User: The target is a bacterial CopC domain-containing protein: MKRVILSLLLIVAASSATLEGHAFLERAEPAVGSAVQQSPRQVGIWFSEEIEPALSTIQIFDASGKEVDKHDVHLDRSNHALLRISLQPLQVGTYKVVWRVGSIDTHVTKGSFTFRVVR

The starting nanobody, numbered sequentially, is: EVQLVESGGRLVRTGGSLRLSCAASGFTISTYPPGWFRQAPGKEREVVAAINPVGGGTWHADFVKGRFTISRDNAKNTVYLQMNSLKPEDTAVYYCAALPAAAIDTEEDEGDYWGQGTQVTVSS

Structure prediction before any mutation:
Amino acid sequence: MKRVILSLLLIVAASSATLEGHAFLERAEPAVGSAVQQSPRQVGIWFSEEIEPALSTIQIFDASGKEVDKHDVHLDRSNHALLRISLQPLQVGTYKVVWRVGSIDTHVTKGSFTFRVVR
Amino acid sequence: EVQLVESGGRLVRTGGSLRLSCAASGFTISTYPPGWFRQAPGKEREVVAAINPVGGGTWHADFVKGRFTISRDNAKNTVYLQMNSLKPEDTAVYYCAALPAAAIDTEEDEGDYWGQGTQVTVSS
């Protein structure tokens, strides 16, 4: 009973300009649904509003459900709408990014997306 | 099994102090520290205080800043809320909650873990 929940699509639908104070994913690196040829060193997610890191987490899981991030989520030093987390070296495979963030206005939003590491 | 158990809520007078505890089991609070939330009758639940899992920095909502302090004791796997200069407006059920993401399947909701709550009542 799988529902396709594309974080970008859900965020766009929920991010209509009527939801002040809610942070929505605007883009990510690796990009939502993308394939990358080298193990990325980190995940970065750009949000529509500034983020409170104390209310926020990002986790990345491999296909077996093993967490592969370094638990070091943090704001970019110059862009407080950009949340970053470091990765362990990744093998070829599919990875799920699960994020939950609180905006500085204390509204919490959540979502997920995938990316793949390929040859 | 993940459990969060709040304790320490009671009746206090305006201007009084109170310390709440949130004992966690089934996960380590150093990785995913629980935050404090409250809900007054007829109001929506609101975040009161949180701890950044990286670096341990704390965050407090503006309505409690300078009066409440979140802290933790990792050896006891417990998070605390020190509440000073209490006002009748602080009357609420106080909850601790951990928001770990552990979804293996896409499209499953991650389970937020909430305690049962502890009542704080501040009399005038």
């Amino acid at each position: 009973m799988k529902r396709v929940i594309l974080s970008l699509l859900l965020i766009v639908a929920a991010s209509s300009a009527t939801l002040e104070g809610h942070a929505f994913l605007e883009r990510a690196e690796p990009a939502v649904g993308s394939a990358v040829q080298q193990s990325p060193r980190q995940v970065g997610i750009w949000f529509s509003e500034e983020i409170e890191p104390a209310l926020s987490t990002i986790q990345i899981f491999d296909a077996s459900g093993k967490e592969v991030d370094k638990h070091d989520v943090h704001l970019d030093r110059s862009n407080h709408a950009l949340l970053r987390i470091s990765l362990q070296p990744l093998q070829v495979g599919t990875y799920k990014v699960v994020w939950r963030v609180g905006s500085i206005d204390t509204h919490v939003t959540k979502g997920s997306f995938t990316f793949r590491v390929v040859r | 099994e993940v459990q969060l158990v709040e304790s320490g809520g009671r009746l206090v007078r305006t201007g009084g102090s109170l310390r709440l505890s949130c004992a966690a089991s089934g996960f380590t609070i150093s990785t995913y520290p629980p935050g404090w939330f409250r809900q007054a009758p007829g109001k929506e639940r609101e975040v009161v205080a949180a701890i950044n899992p990286v670096g341990g920095g704390t965050w407090h909502a503006d309505f409690v800043k300078g009066r409440f302090t979140i802290s933790r004791d990792n050896a006891k796997n417990t998070v605390y809320l020190q509440m000073n200069s209490l006002k009748p407006e602080d009357t609420a059920v106080y909850y601790c909650a951990a928001l770990p993401a552990a979804a293996i399947d896409t499209e499953e909701d991650e389970g937020d873990y909430w305690g049962q709550g502890t009542q704080v009542t501040v009399s005038s």

All structures and binding effects here are predicted rather than measured.

Does the variant with P100G and A103T improve binding?

Advisor: No, predicted binding is about the same, so the starting design remains the template. P100 only grazes the target's Q59 and R100. G100 gains a backbone hydrogen bond to Q59, but the binder's L99 loses one to R100, which may cancel the gain.

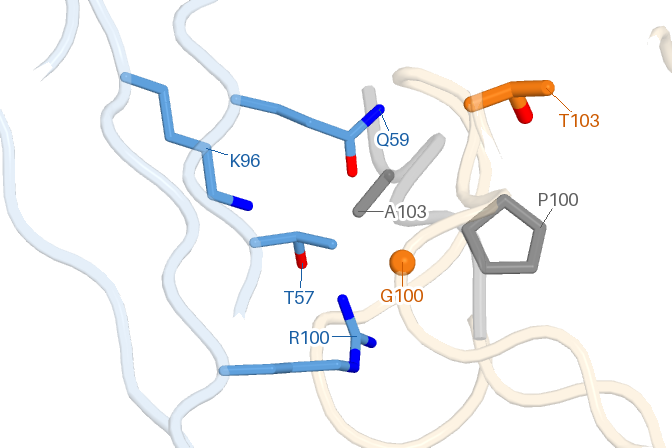
P100G and A103T, with old side chains gray, new ones orange, and target T57, Q59, K96 and R100 blue. Here and below, any dashes link polar atoms that lie close in one sampled model; only those that persist from model to model count as bonds in the text.

User: Would A50Y with A101Y hurt binding?

Advisor: Yes, the pair is predicted to hurt. A50 rests against target A54, while A101 lies against target Q59 and V98 and bonds to Q59 through its backbone. The variant cannot be placed reliably, perhaps because tyrosine is too bulky at one or both sites.

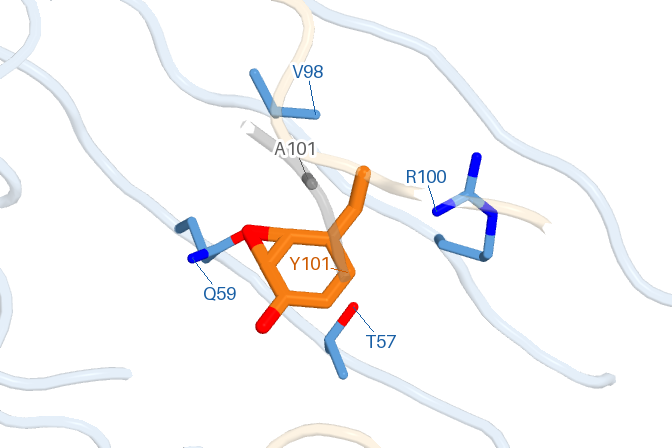
A101Y beside target T57, Q59, V98 and R100.

User: Do N52M and D105W reduce the binder's hold?

Advisor: Yes, the predicted hold is reduced. N52 sits against target P53 and A54, whereas D105 scarcely reaches target K96. The variant's binding geometry is uncertain, and neither change can be singled out.

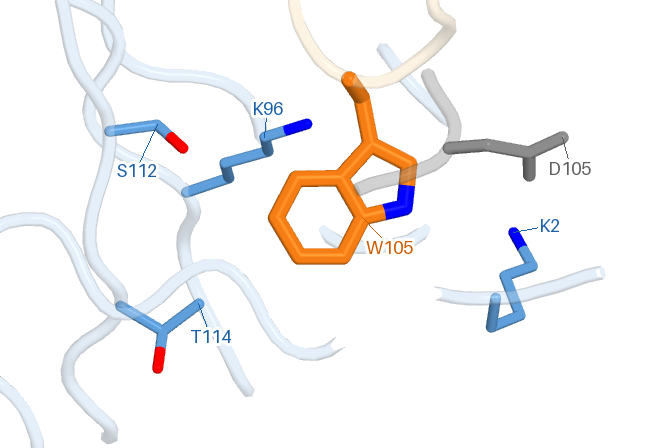
D105W overlaid on the template's pose, near target K2, K96, S112 and T114.

User: Explain what V54L and D112T do to binding.

Advisor: They are expected to impair it. V54 contacts target D72 and V73, and D112 forms a salt bridge with target R100. Neutral threonine cannot keep that charge pairing, a plausible cost, though no dependable pose emerges to confirm it.

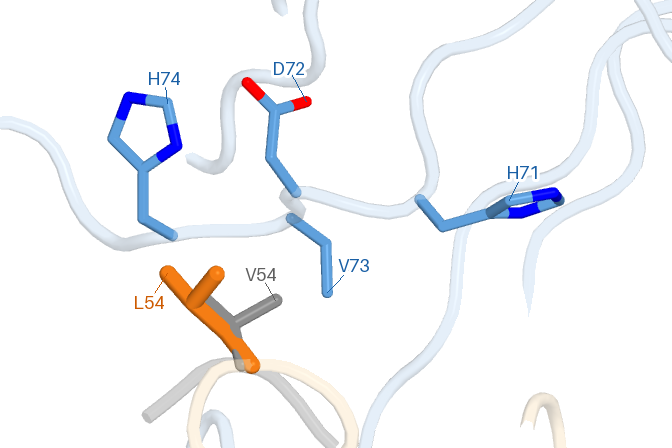
V54L beside target H71, D72, V73 and H74.

User: In what direction, if any, would G57Y and A103P move binding?

Advisor: Upward in the predictions, making this variant the template. In CDR2, Y57 brushes target H74 where glycine had no stable contact. In CDR3, P103 gives up alanine's faint touch on target F61. The pose also shifts, bringing binder A101 against target R100, and either change could be responsible.

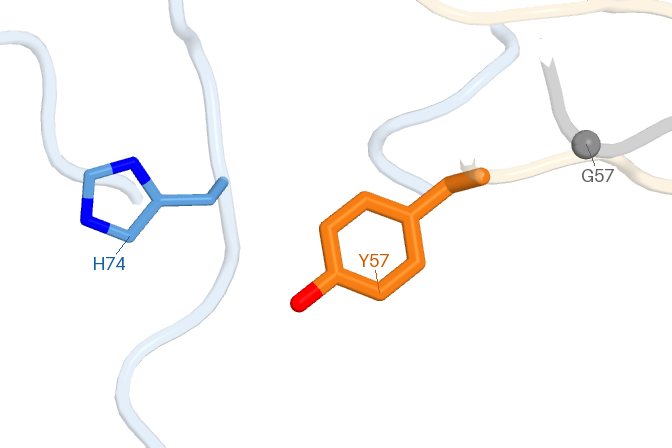
G57Y beside target H74.

User: Predict the consequence of A101V for target engagement.

Advisor: Engagement is predicted to be far weaker. In the template, A101 nestles among target T57, V98, W99 and R100, with backbone hydrogen bonds to T57 and Q59. Valine leaves no convincing pose, suggesting that even a small branched side chain overfills this spot.

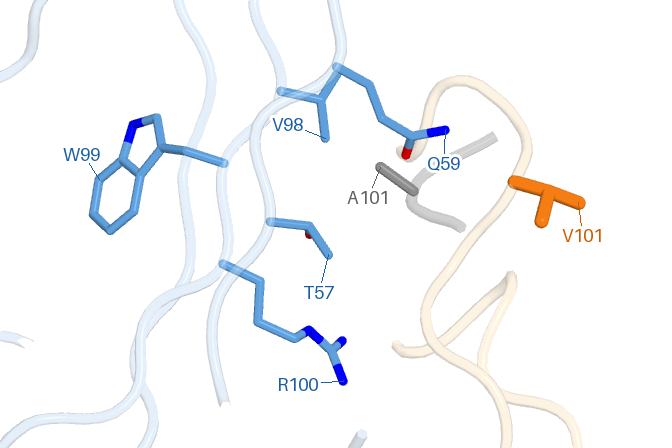
A101V among target T57, Q59, V98, W99 and R100.

User: Is T31I with I104S an improvement?

Advisor: No, a predicted regression. I31 leans on target H71 as threonine did, and S104 adds a backbone hydrogen bond to target K96 where isoleucine had no lasting contact. However, binder A101 loses its packing against target T57, W99 and R100, which may outweigh the new bond.

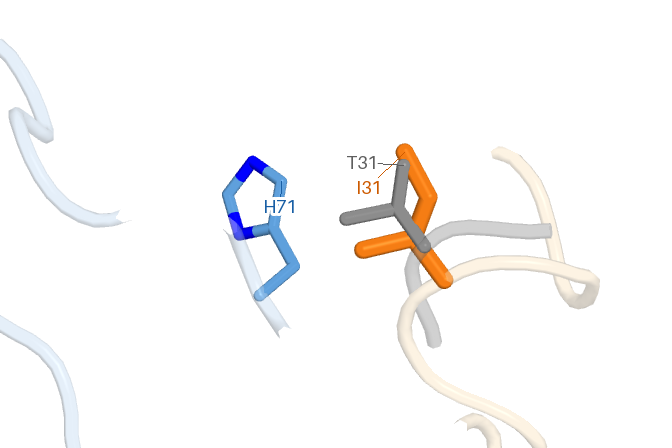
T31I beside target H71.

User: Would T31I with E108D hurt how the binder sticks?

Advisor: No, it is predicted to help, and both changes enter the template. Residue 31 still meets target H71, neither acid at 108 has a steady partner, and binder Y32 stops packing against target Q59. These contacts don't explain the gain, but the result casts suspicion on I104S in the previous variant.

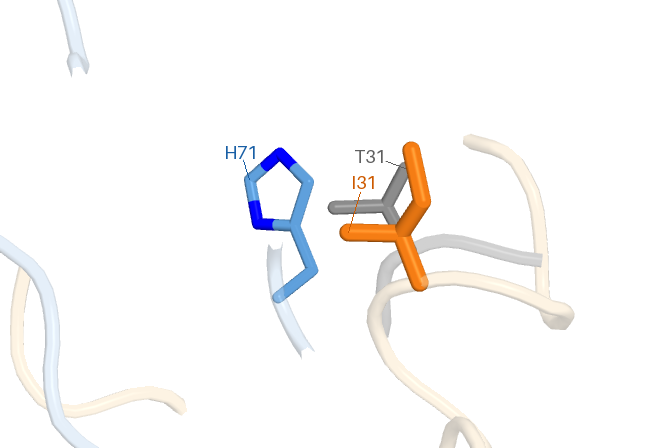
T31I and the target's H71.

User: Do Y32F and P100D loosen the hold on the target?

Advisor: Yes, the modelled hold is far weaker, with no trustworthy pose. Phenylalanine lacks the hydroxyl that likely supplies Y32's hydrogen bonds to target Q59 and E67. Aspartate replaces a rigid proline that skims target T57, Q59 and R100. Either loss could matter.

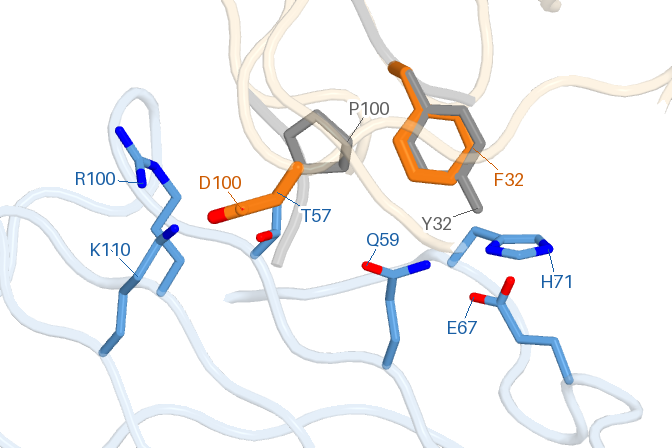
P100D and Y32F overlaid on the template's pose, near target T57, Q59, E67, H71 and R100.

User: What does P100R do to binding?

Advisor: It greatly impairs predicted binding. Like proline, arginine only grazes target Q59 and R100. Some contacts appear elsewhere, but binder L99 loses its backbone bond to target R100, and binder A101 leaves target W99 and R100. A long, positive side chain near the target's arginine may unsettle CDR3.

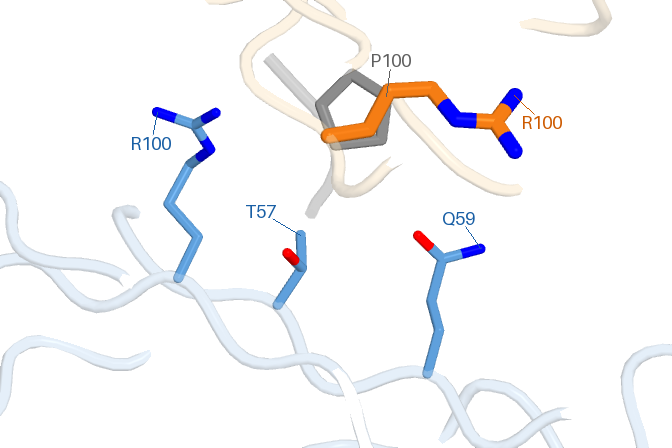
P100R beside target T57, Q59 and R100.

User: Which way, if any, would P53L and V54L move binding?

Advisor: Predicted binding stays about level, and the template stands. The leucines give up proline's light touch on target H71 and V73 and valine's contact with target D72. Possibly in compensation, binder N52 bonds to the backbone of target P53, and binder Y57 settles against target A54 and H74. Tolerance of V54L here points toward D112T as the earlier liability.

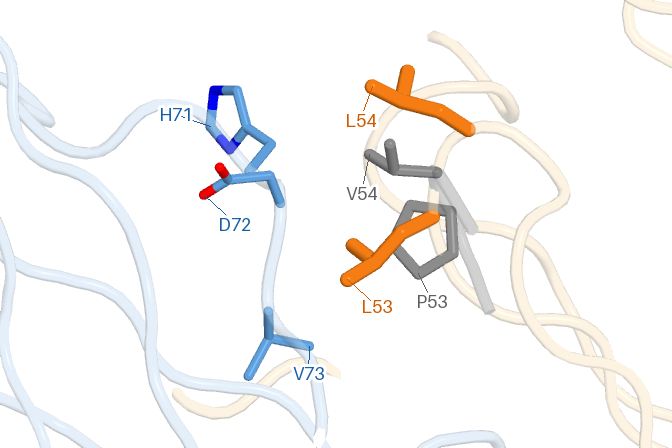
V54L and P53L near target H71, D72 and V73.

User: What consequence would P34V have for engagement?

Advisor: Much stronger predicted engagement, so this becomes the template. Neither residue at this CDR1 position contacts the target steadily, so the effect is probably indirect, through loop shape. Binder P33 and A50 now meet target T57 and L55 respectively, and binder N52 bonds to the backbone of target P53. The gain comes even though binder Y32 loses its hydrogen bonds to target Q59 and E67.

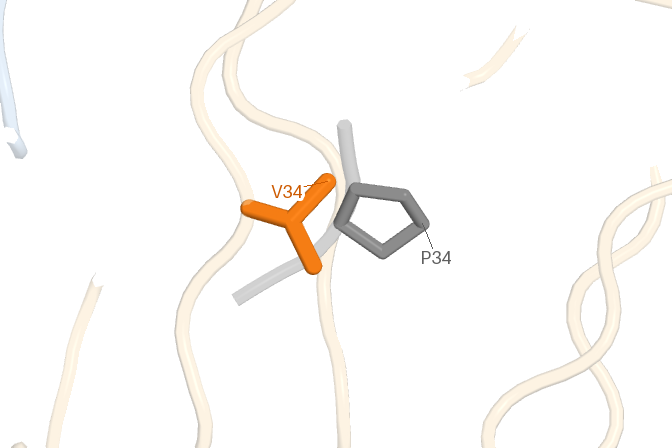
P34V, with no target residue close enough to draw.

User: Does I31F with I51F represent an improvement?

Advisor: No, a large predicted regression. F31 loses isoleucine's contact with target H71, while residue 51 barely reaches target A54 either way. The lost contact or extra bulk within the binder could be responsible.

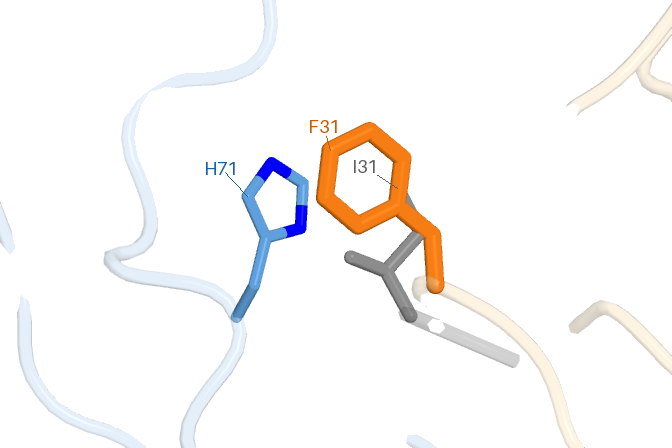
I31F beside target H71.

User: Would Y57N and A101G hurt?

Advisor: Yes, they are predicted to hurt badly, leaving no reliable pose. Y57 now lies across target P53, A54, H74 and L75, hydrogen bonding to L75's backbone, and A101 fits against target T57, Q59, V98 and W99. Removing both the ring and the methyl group probably strips packing from two patches at once.

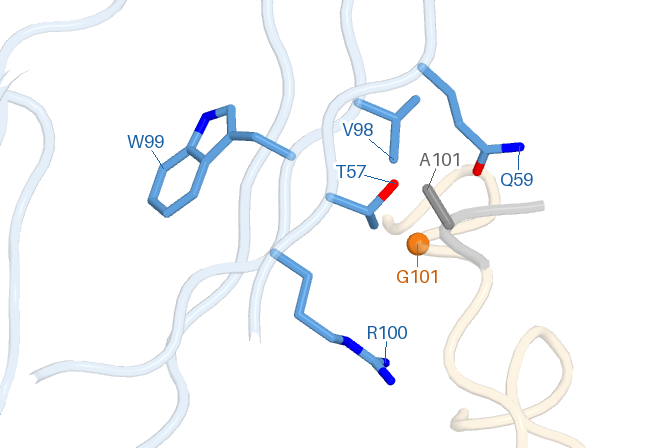
A101G among target T57, Q59, V98, W99 and R100.

User: Do V54G and I104G reduce the hold?

Advisor: Yes, the computed hold drops sharply. G54 loses valine's contacts with target H71 and D72, and binder N52 loses its bonds to the target backbone at P53 and S56. Residue 104 has no steady contact before or after, though either glycine might loosen its loop.

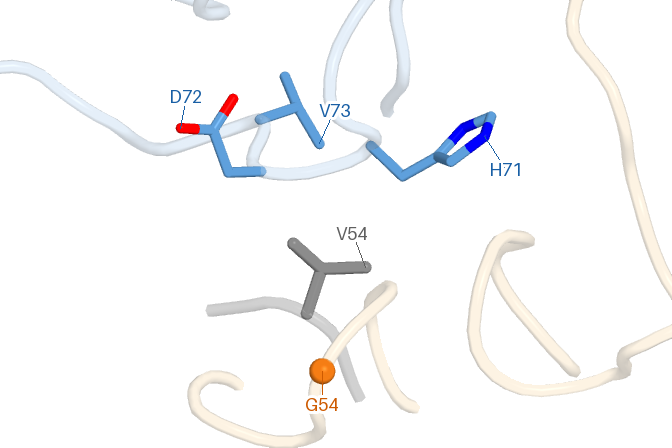
V54G near target H71, D72 and V73.

User: Explain the effect of Y57F with E110Y.

Advisor: The pair impairs modelled binding. F57 keeps only the contact with target P53 and, lacking a hydroxyl, makes no bond to target L75. Y110 trades a backbone hydrogen bond to target K110 for glancing contacts with target V98, K110 and S112. Both losses may contribute.

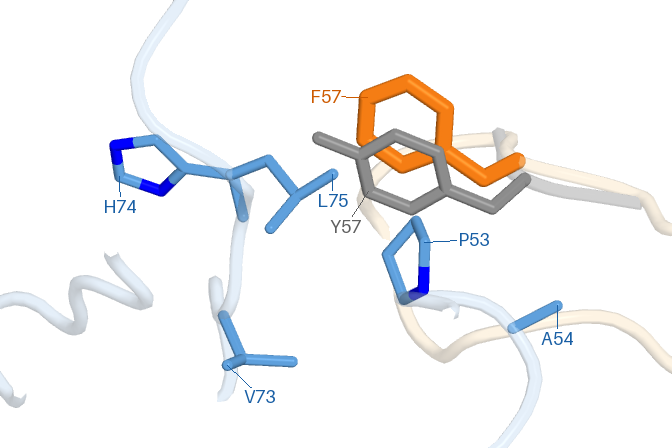
Y57F near target P53, A54, V73, H74 and L75.

User: In what direction, if any, would N52M alone move binding?

Advisor: Steeply downward, by prediction. Methionine still touches target P53 and A54 and also reaches V73, but it cannot reproduce asparagine's hydrogen bonds to the backbone of target P53 and S56. Binder Y57 also loses its contact with target H74 and its bond to L75. Extra hydrophobic contact seems a poor substitute for the amide.

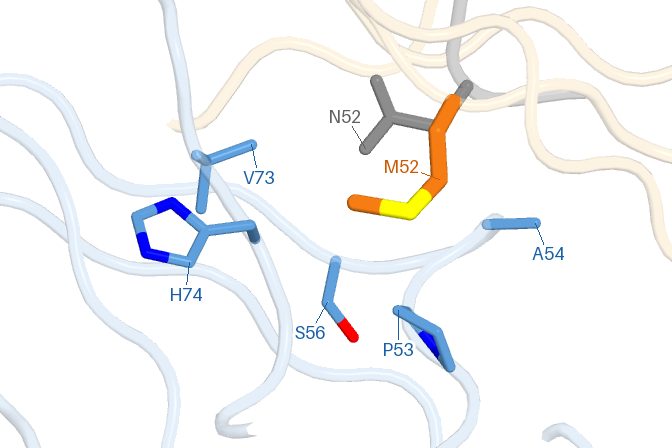
N52M near target P53, A54, S56, V73 and H74.

User: Which design comes out best overall?

Advisor: The template carrying T31I, P34V, G57Y, A103P and E108D has a confidently modelled interface and is predicted to bind far better than the start: EVQLVESGGRLVRTGGSLRLSCAASGFTISIYPVGWFRQAPGKEREVVAAINPVGGYTWHADFVKGRFTISRDNAKNTVYLQMNSLKPEDTAVYYCAALPAAPIDTEDDEGDYWGQGTQVTVSS

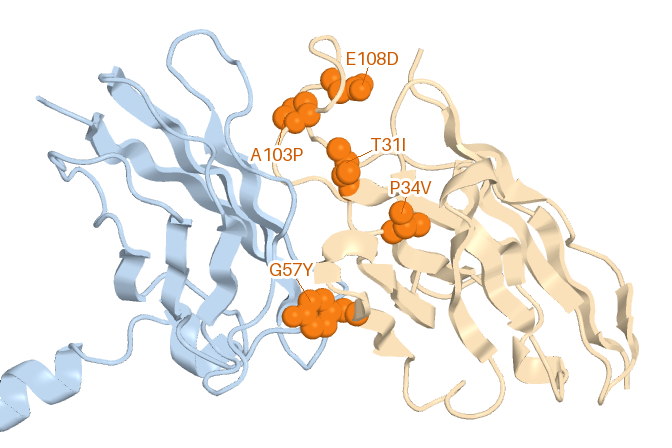
The final complex, with the target pale blue, the binder pale orange and the changed side chains as orange spheres.

User: What does this target want from a binder?

Advisor: Against the target's strands, the predictions favor alanine at binder position 101, small enough to fit by target V98 and W99 while it and binder A102 make backbone bonds to target Q59. Nearby, binder L99 and an acidic D112 engage target R100.

Against the target's loops, they favor side chains that combine packing with hydrogen bonds to backbone: asparagine at binder position 52 and tyrosine at 57. Aliphatic residues at 31 and 54 suit the patch around target H71 and D72, and valine at 34 appears to support the interface from behind.

The predictions argue against larger residues at 101, arginine at 100 and methionine at 52. With less certainty, since these changes come in pairs, they also disfavor phenylalanine at 31, glycine at 54 or 101, and removing Y57's hydroxyl or D112's charge.